The surface our binder covered was an exposed strand edge and the hydrophobic patch beside it, with charged residues around the rim. It belongs to a putative transcriptional regulator from Paenibacillus, and the sequence here may be just one domain of that protein. All the structures and outcomes came from a prediction model, and real binding may differ.

The target: MIKIKIAEMLGKHKMSRKDLAEATGIRQATVGLLYNEEIKRIEVEWLDKICKVFNCSLTDIIDYYPDDMITEESSYVLQNNKLEEQPHLKRIIRTNE

The starting minibinder, 63 residues long: GPEEDPANAVDILAGPGVRALLAPSGRVVIDIDEKATSRLFIRIIDRAIEDWRERLRERAAAQ

A model of the two together, with the target as the first chain:
């Protein structure tokens, strides 16, 4: 599963979503989708600009972990929302078809 | 923008549930469907970003 860490990075840098949109030129609605981790289409230019604004690497703002790694620890993340630097979302168990 | 329209884009990298697309404008987009569960996903994104950066460097050098 893809994890988008934009909310964490905004908190670290004390920036709003509007601040990020203005600094990168990305539409505020698109930054909102990134913030909520609901985006399905990402321009690579956005990732490059965000990394430059935060002075960070790609895996600081977007990372992959196997779906089988989002188990009971997803409940832990929900209880400790402030520790979302690496939230372990409950895995959606889907049968491969 | 009209050049960002994926209908006119071509695949440059693909894996299970993920496609890197090159739009006519030279923009590169990552299209993620709900089955993007391959561990290759980050490598595809990382490669697509580097491909895009290389295209930018070539354009800058040509000016």

At the outset, the binder's third strand paired with the target's backbone from K40 to V44, and its second helix lay across target residues including V44, L47 and L58. Each new design was made from the best design so far.

## Design 1: T37V

Predicted affinity after T37V stood far below that of the starting design. The binder's T37, in a loop, had made a backbone hydrogen bond to the target's Y64; with valine, the model could not place the binder reliably. Valine keeps that backbone, so perhaps the threonine hydroxyl helped shape the loop. Threonine stayed.

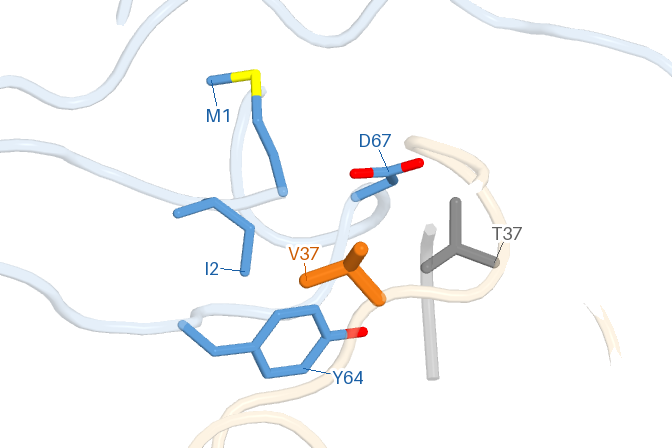
T37V beside target M1, I2, Y64 and D67, with the old side chain in gray, the new in orange and target residues in blue. The close-ups each come from a single predicted structure, whose polar contacts are dashed; the text follows the consensus of the predictions, so the two can differ.

## Design 2: R39H

With R39H, the target was expected to be held about equally tightly. The binder shifted, but histidine rested against the target's Y64 from the second helix, as arginine had. Both offer a flat group to an aromatic ring, which may explain the tie. R39 remained.

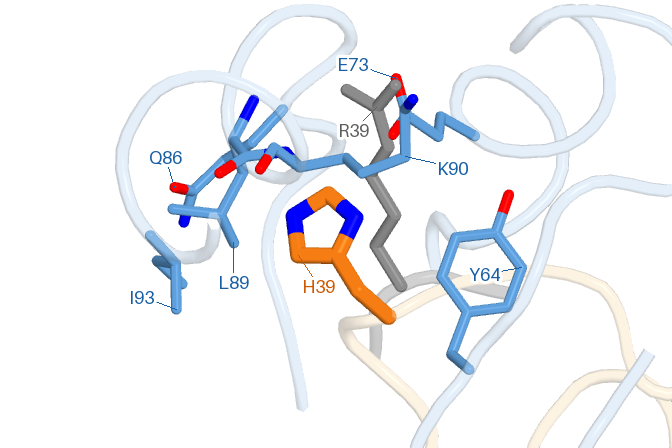
R39H with nearby target residues, including Y64, L89 and I93.

## Design 3: I49L

With I49L, the binder's modelled hold on the target tightened. Isoleucine, in the second helix, had touched the target's V44, L47 and L58; leucine met V44 and D48 in a shifted pose. Leucine is similarly hydrophobic but generally more comfortable in a helix, which may have helped. I49L was carried forward.

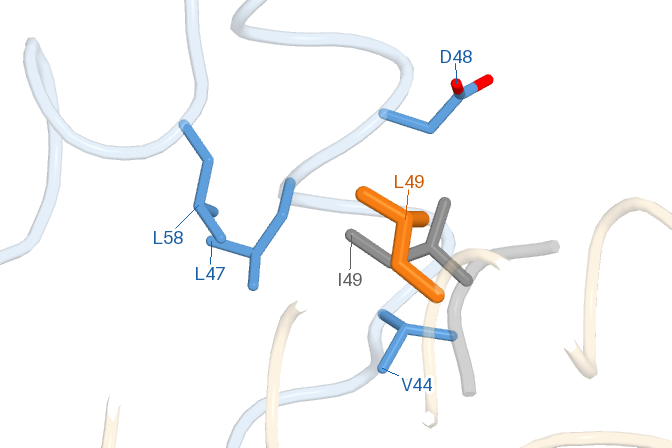
I49L among target V44, L47, D48 and L58.

## Design 4: D31R

In this model, D31R appeared to leave the binder far worse at binding. The aspartate on its third strand had formed a salt bridge with the target's R41, and the mutant found no convincing position. Putting one positive charge opposite another probably turned attraction into repulsion. D31 was kept.

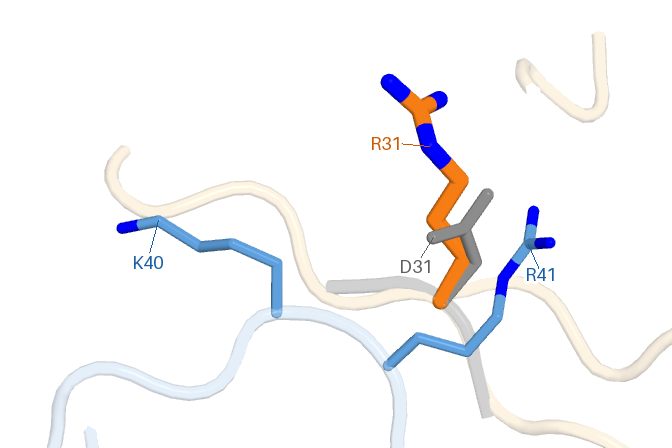
D31R opposite target K40 and R41.

## Design 5: I32V

After I32V, computed affinity fell far below that of the best design so far. This third-strand isoleucine had shared a backbone hydrogen bond with the target's K40 and leaned on the target's I42. Valine is only one carbon smaller, yet no dependable complex emerged, suggesting that the extra reach helped seat the strand. The mutation was dropped.

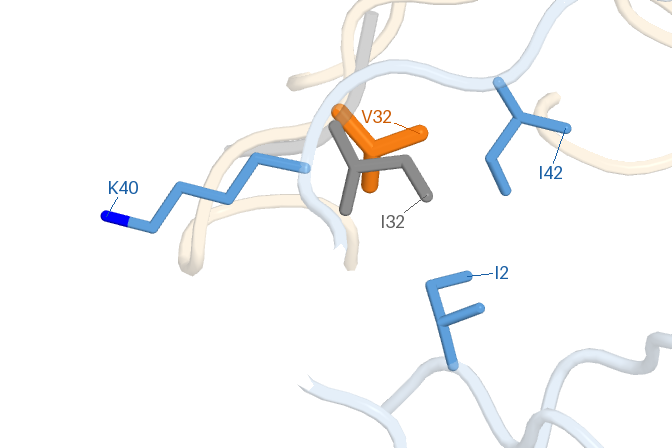
I32V near target I2, K40 and I42.

## Design 6: W52R

Were W52R adopted, the model predicted, the target would be held much more weakly. From the second helix, tryptophan had covered the target's V44, E45 and D48; with arginine, the binder's placement became uncertain. You might expect arginine to suit those acidic neighbours, but charge apparently could not replace the broad ring. W52 stayed.

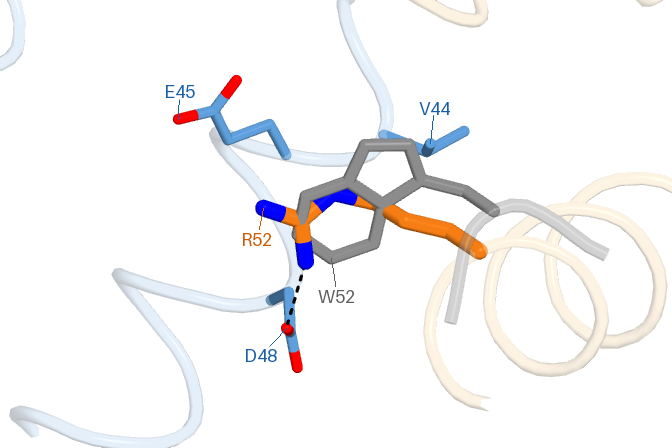
W52R facing target V44, E45 and D48.

## Design 7: D11P

With D11P, the predicted hold grew firmer. Neither residue at this position in the binder's first strand touched the target consistently, so the contacts did not explain the gain. The pose moved, and proline may have acted indirectly by restricting the backbone. D11P joined I49L.

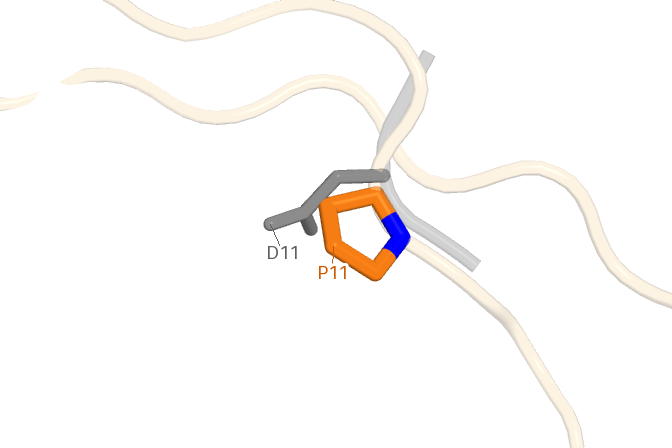
D11P, with no target residue close enough to be drawn.

## Design 8: I30E

I30E appeared to make a far poorer binder in the model. Isoleucine, in the third strand, had bonded through its backbone to the target's I42 while its side chain lay against V44. With glutamate, no clear binding arrangement remained, plausibly because burying a charge against a hydrophobic surface is costly. I30 was retained.

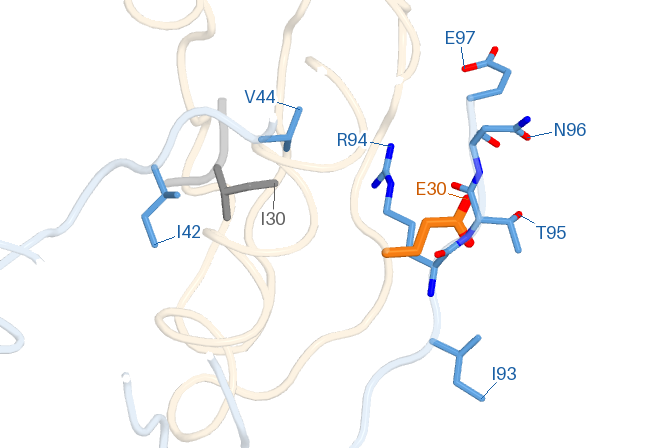
I30E with nearby target residues, including I42 and V44.

## Design 9: A48F and L49R

Expected affinity after A48F and L49R stood far below that of the best design so far. In the second helix, A48 had just grazed the target's V44, while L49 sat against V44 and D48. The double mutant could not be docked with confidence. The ring may have crowded the interface, or the charge may have disturbed hydrophobic packing; the two effects could not be separated. Neither mutation was kept.

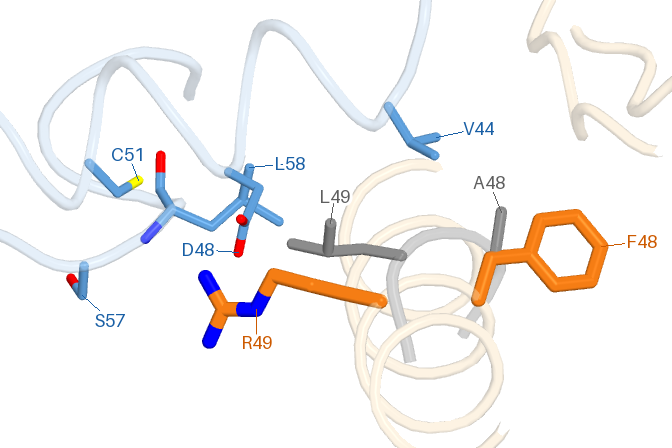
A48F and L49R near target V44, D48, C51, S57 and L58.

## Design 10: P16Q and R39N

With P16Q and R39N together, the target was predicted to be held far more weakly. The binder's loop residue P16 had contacted the target's I92, and its helical R39 the target's Y64; afterwards, the model offered no trustworthy pose. Glutamine may have relaxed the loop, or asparagine may have been too small to cover the tyrosine as arginine and histidine did. Both were set aside.

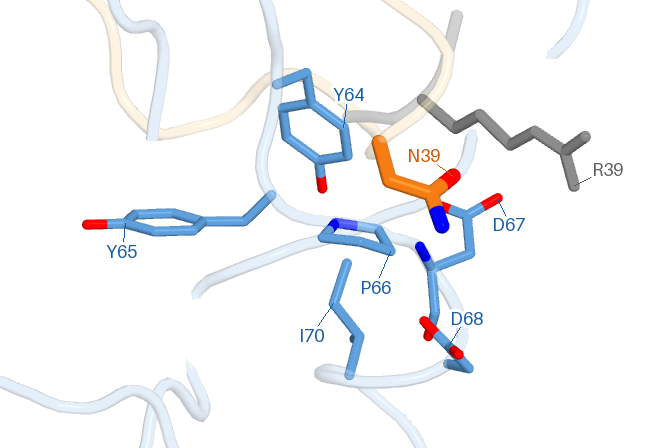
R39N beside target Y64, Y65, P66 and their neighbours.

## Design 11: W52A

With W52A, the computed hold loosened sharply. Alanine removed the ring that had spread from the second helix over the target's V44, E45 and D48, and the binder no longer had a well-defined seat. Taken with W52R, this suggested a need for a large aromatic surface. Tryptophan stayed again.

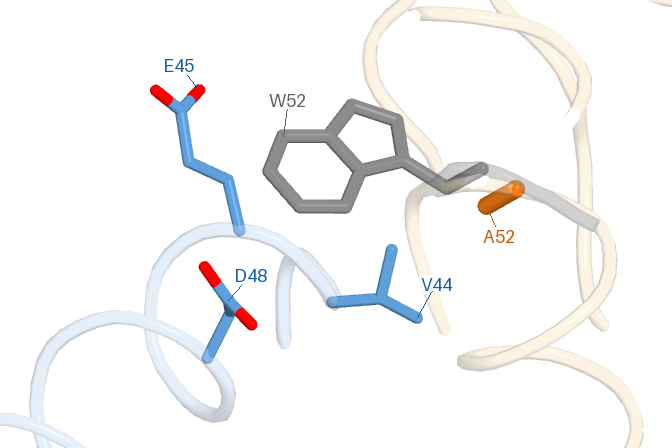
W52A opposite target V44, E45 and D48.

## Design 12: D51I

In this model, D51I appeared to leave the binder better at binding. Neither side chain made lasting contact with the target from this second-helix position. But the binder resettled, its I42 now meeting the target's T59 and its L49 the target's L58. The benefit was probably indirect, through the way the helix sat. D51I was carried forward.

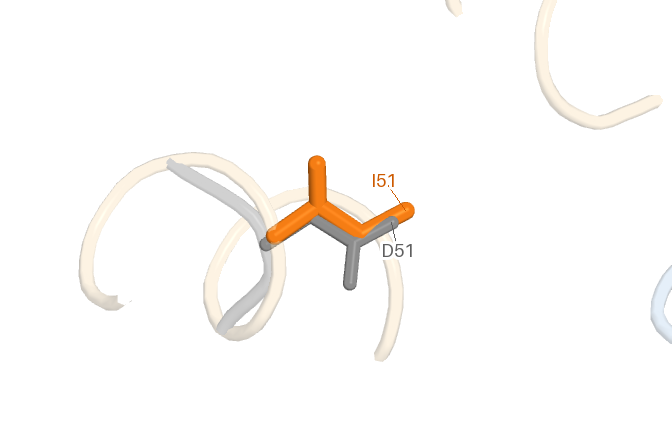
D51I, with no target residue near enough to show.

## Design 13: K35R and I45A

Predicted affinity after K35R and I45A rose above that of the best design so far. Binder position 35, in a loop, had no regular partner before or after. In the second helix, I45 had pressed against the target's L58, whereas alanine only brushed L47 and L58.

As the pose changed, the binder's E34 gained a backbone hydrogen bond with target M1, and its S38 bonded to the backbone of target D63. The binder's I32 traded packing against target I42 for K40, while its F41 left target Y64 and its I42 left target D63. A smaller residue may have let the helix settle differently, but neither mutation was tested alone. Both were kept.

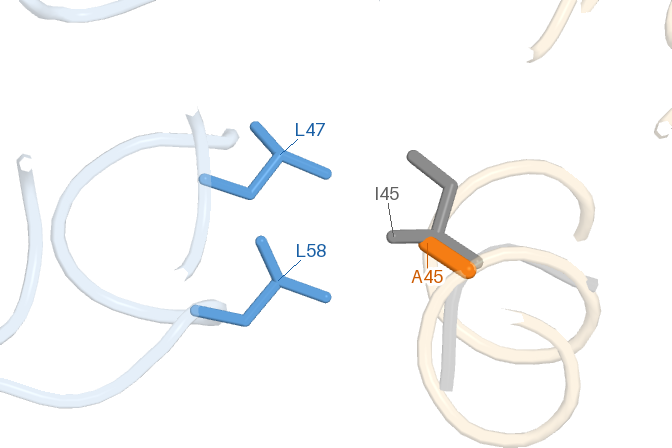
I45A beside target L47 and L58.

## Design 14: I42Q

Were I42Q adopted, the target would be held more weakly, according to the model. The binder's I42, in the second helix, had nestled against the target's L58, T59 and I62. Glutamine retained only T59, and the binder's R39 lost touch with target Y64. A polar amide presumably suited this largely hydrophobic spot less well, and isoleucine remained.

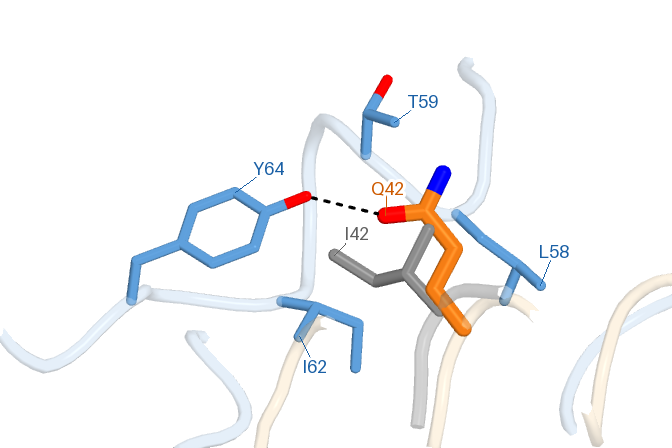
I42Q among target L58, T59, I62 and Y64.

## Design 15: A48I

With A48I, the modelled hold loosened greatly. Alanine had only skimmed the target's V44; isoleucine packed against it, and the shifted binder added packing between its R27 and target E43. So the added contacts did not explain the outcome. Bulk here may have pushed the second helix out of position, a reading that also fitted the design containing A48F. A48 stayed.

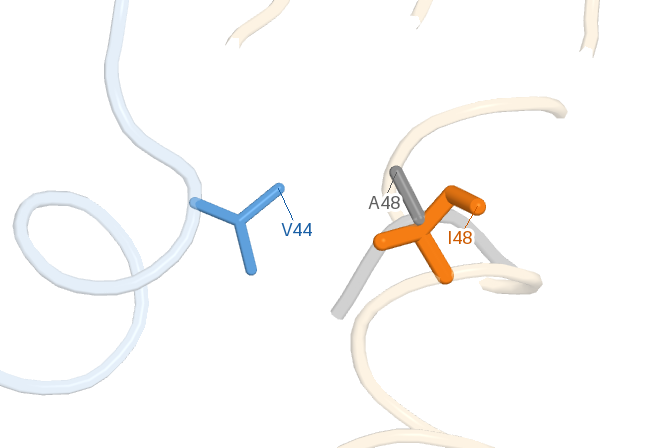
A48I next to target V44.

## Design 16: R27H

In the prediction, R27H appeared to leave the binder worse at binding. The third-strand arginine had made a salt bridge with the target's E43; histidine made a hydrogen bond instead, and the pose moved. Being shorter and mostly uncharged, histidine probably attracted the glutamate less strongly. R27 was kept.

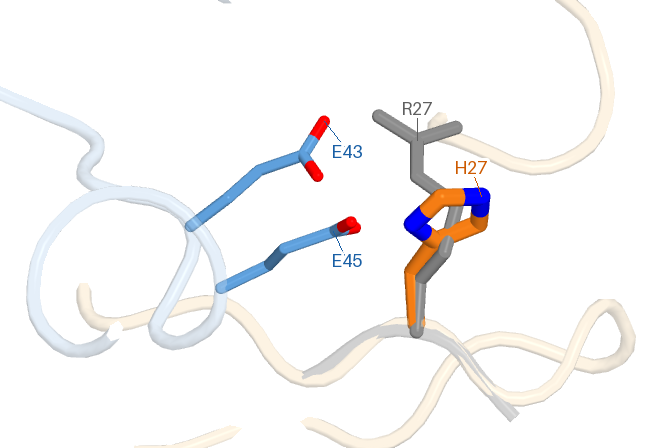
R27H near target E43 and E45.

## What the predictions favored

The best design overall was design 13, carrying D11P, K35R, I45A, I49L and D51I. Its predicted binding was far better than that of the start, and its interface was modelled with confidence.

Its sequence: GPEEDPANAVPILAGPGVRALLAPSGRVVIDIDERATSRLFIRIADRALEIWRERLRERAAAQ

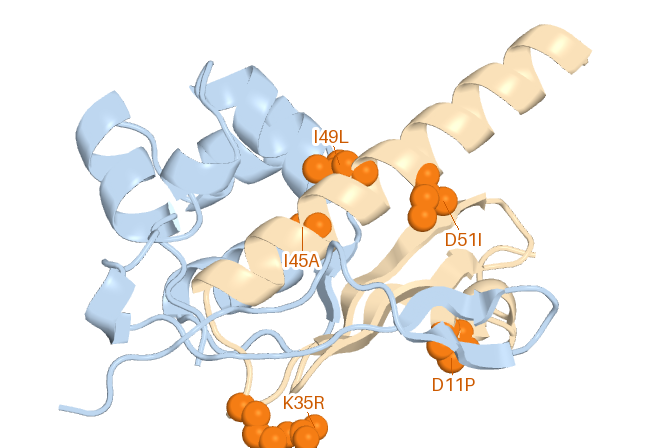
The whole final complex, with the target in pale blue, the binder in pale orange and side chains that differ from the start as orange spheres.

So what did this target want? The predictions favored a binder strand whose V28, I30 and I32 paired with the backbone of the target's V44, I42 and K40. Isoleucine was preferred to glutamate at 30 and even to valine at 32. Alongside came matched charges: binder R27 for target E43, and binder D31 for target R41.

On the binder's second helix, the favored design set F41 against target I2, I42, L47 and I62, and paired R53 with target D48. The predictions preferred a hydrophobic residue at binder position 42, a small one at 48, leucine at 49 and tryptophan at 52. Arginine or histidine served at 39, with threonine preferred at 37 in the preceding loop. Proline at 11 and isoleucine at 51 seemed to help without directly holding the target.

The changes to avoid, as the model saw them, were putting a positive charge opposite the target's R41, bringing polar groups into the hydrophobic contacts, adding bulk at binder position 48, and giving up the ring at 52.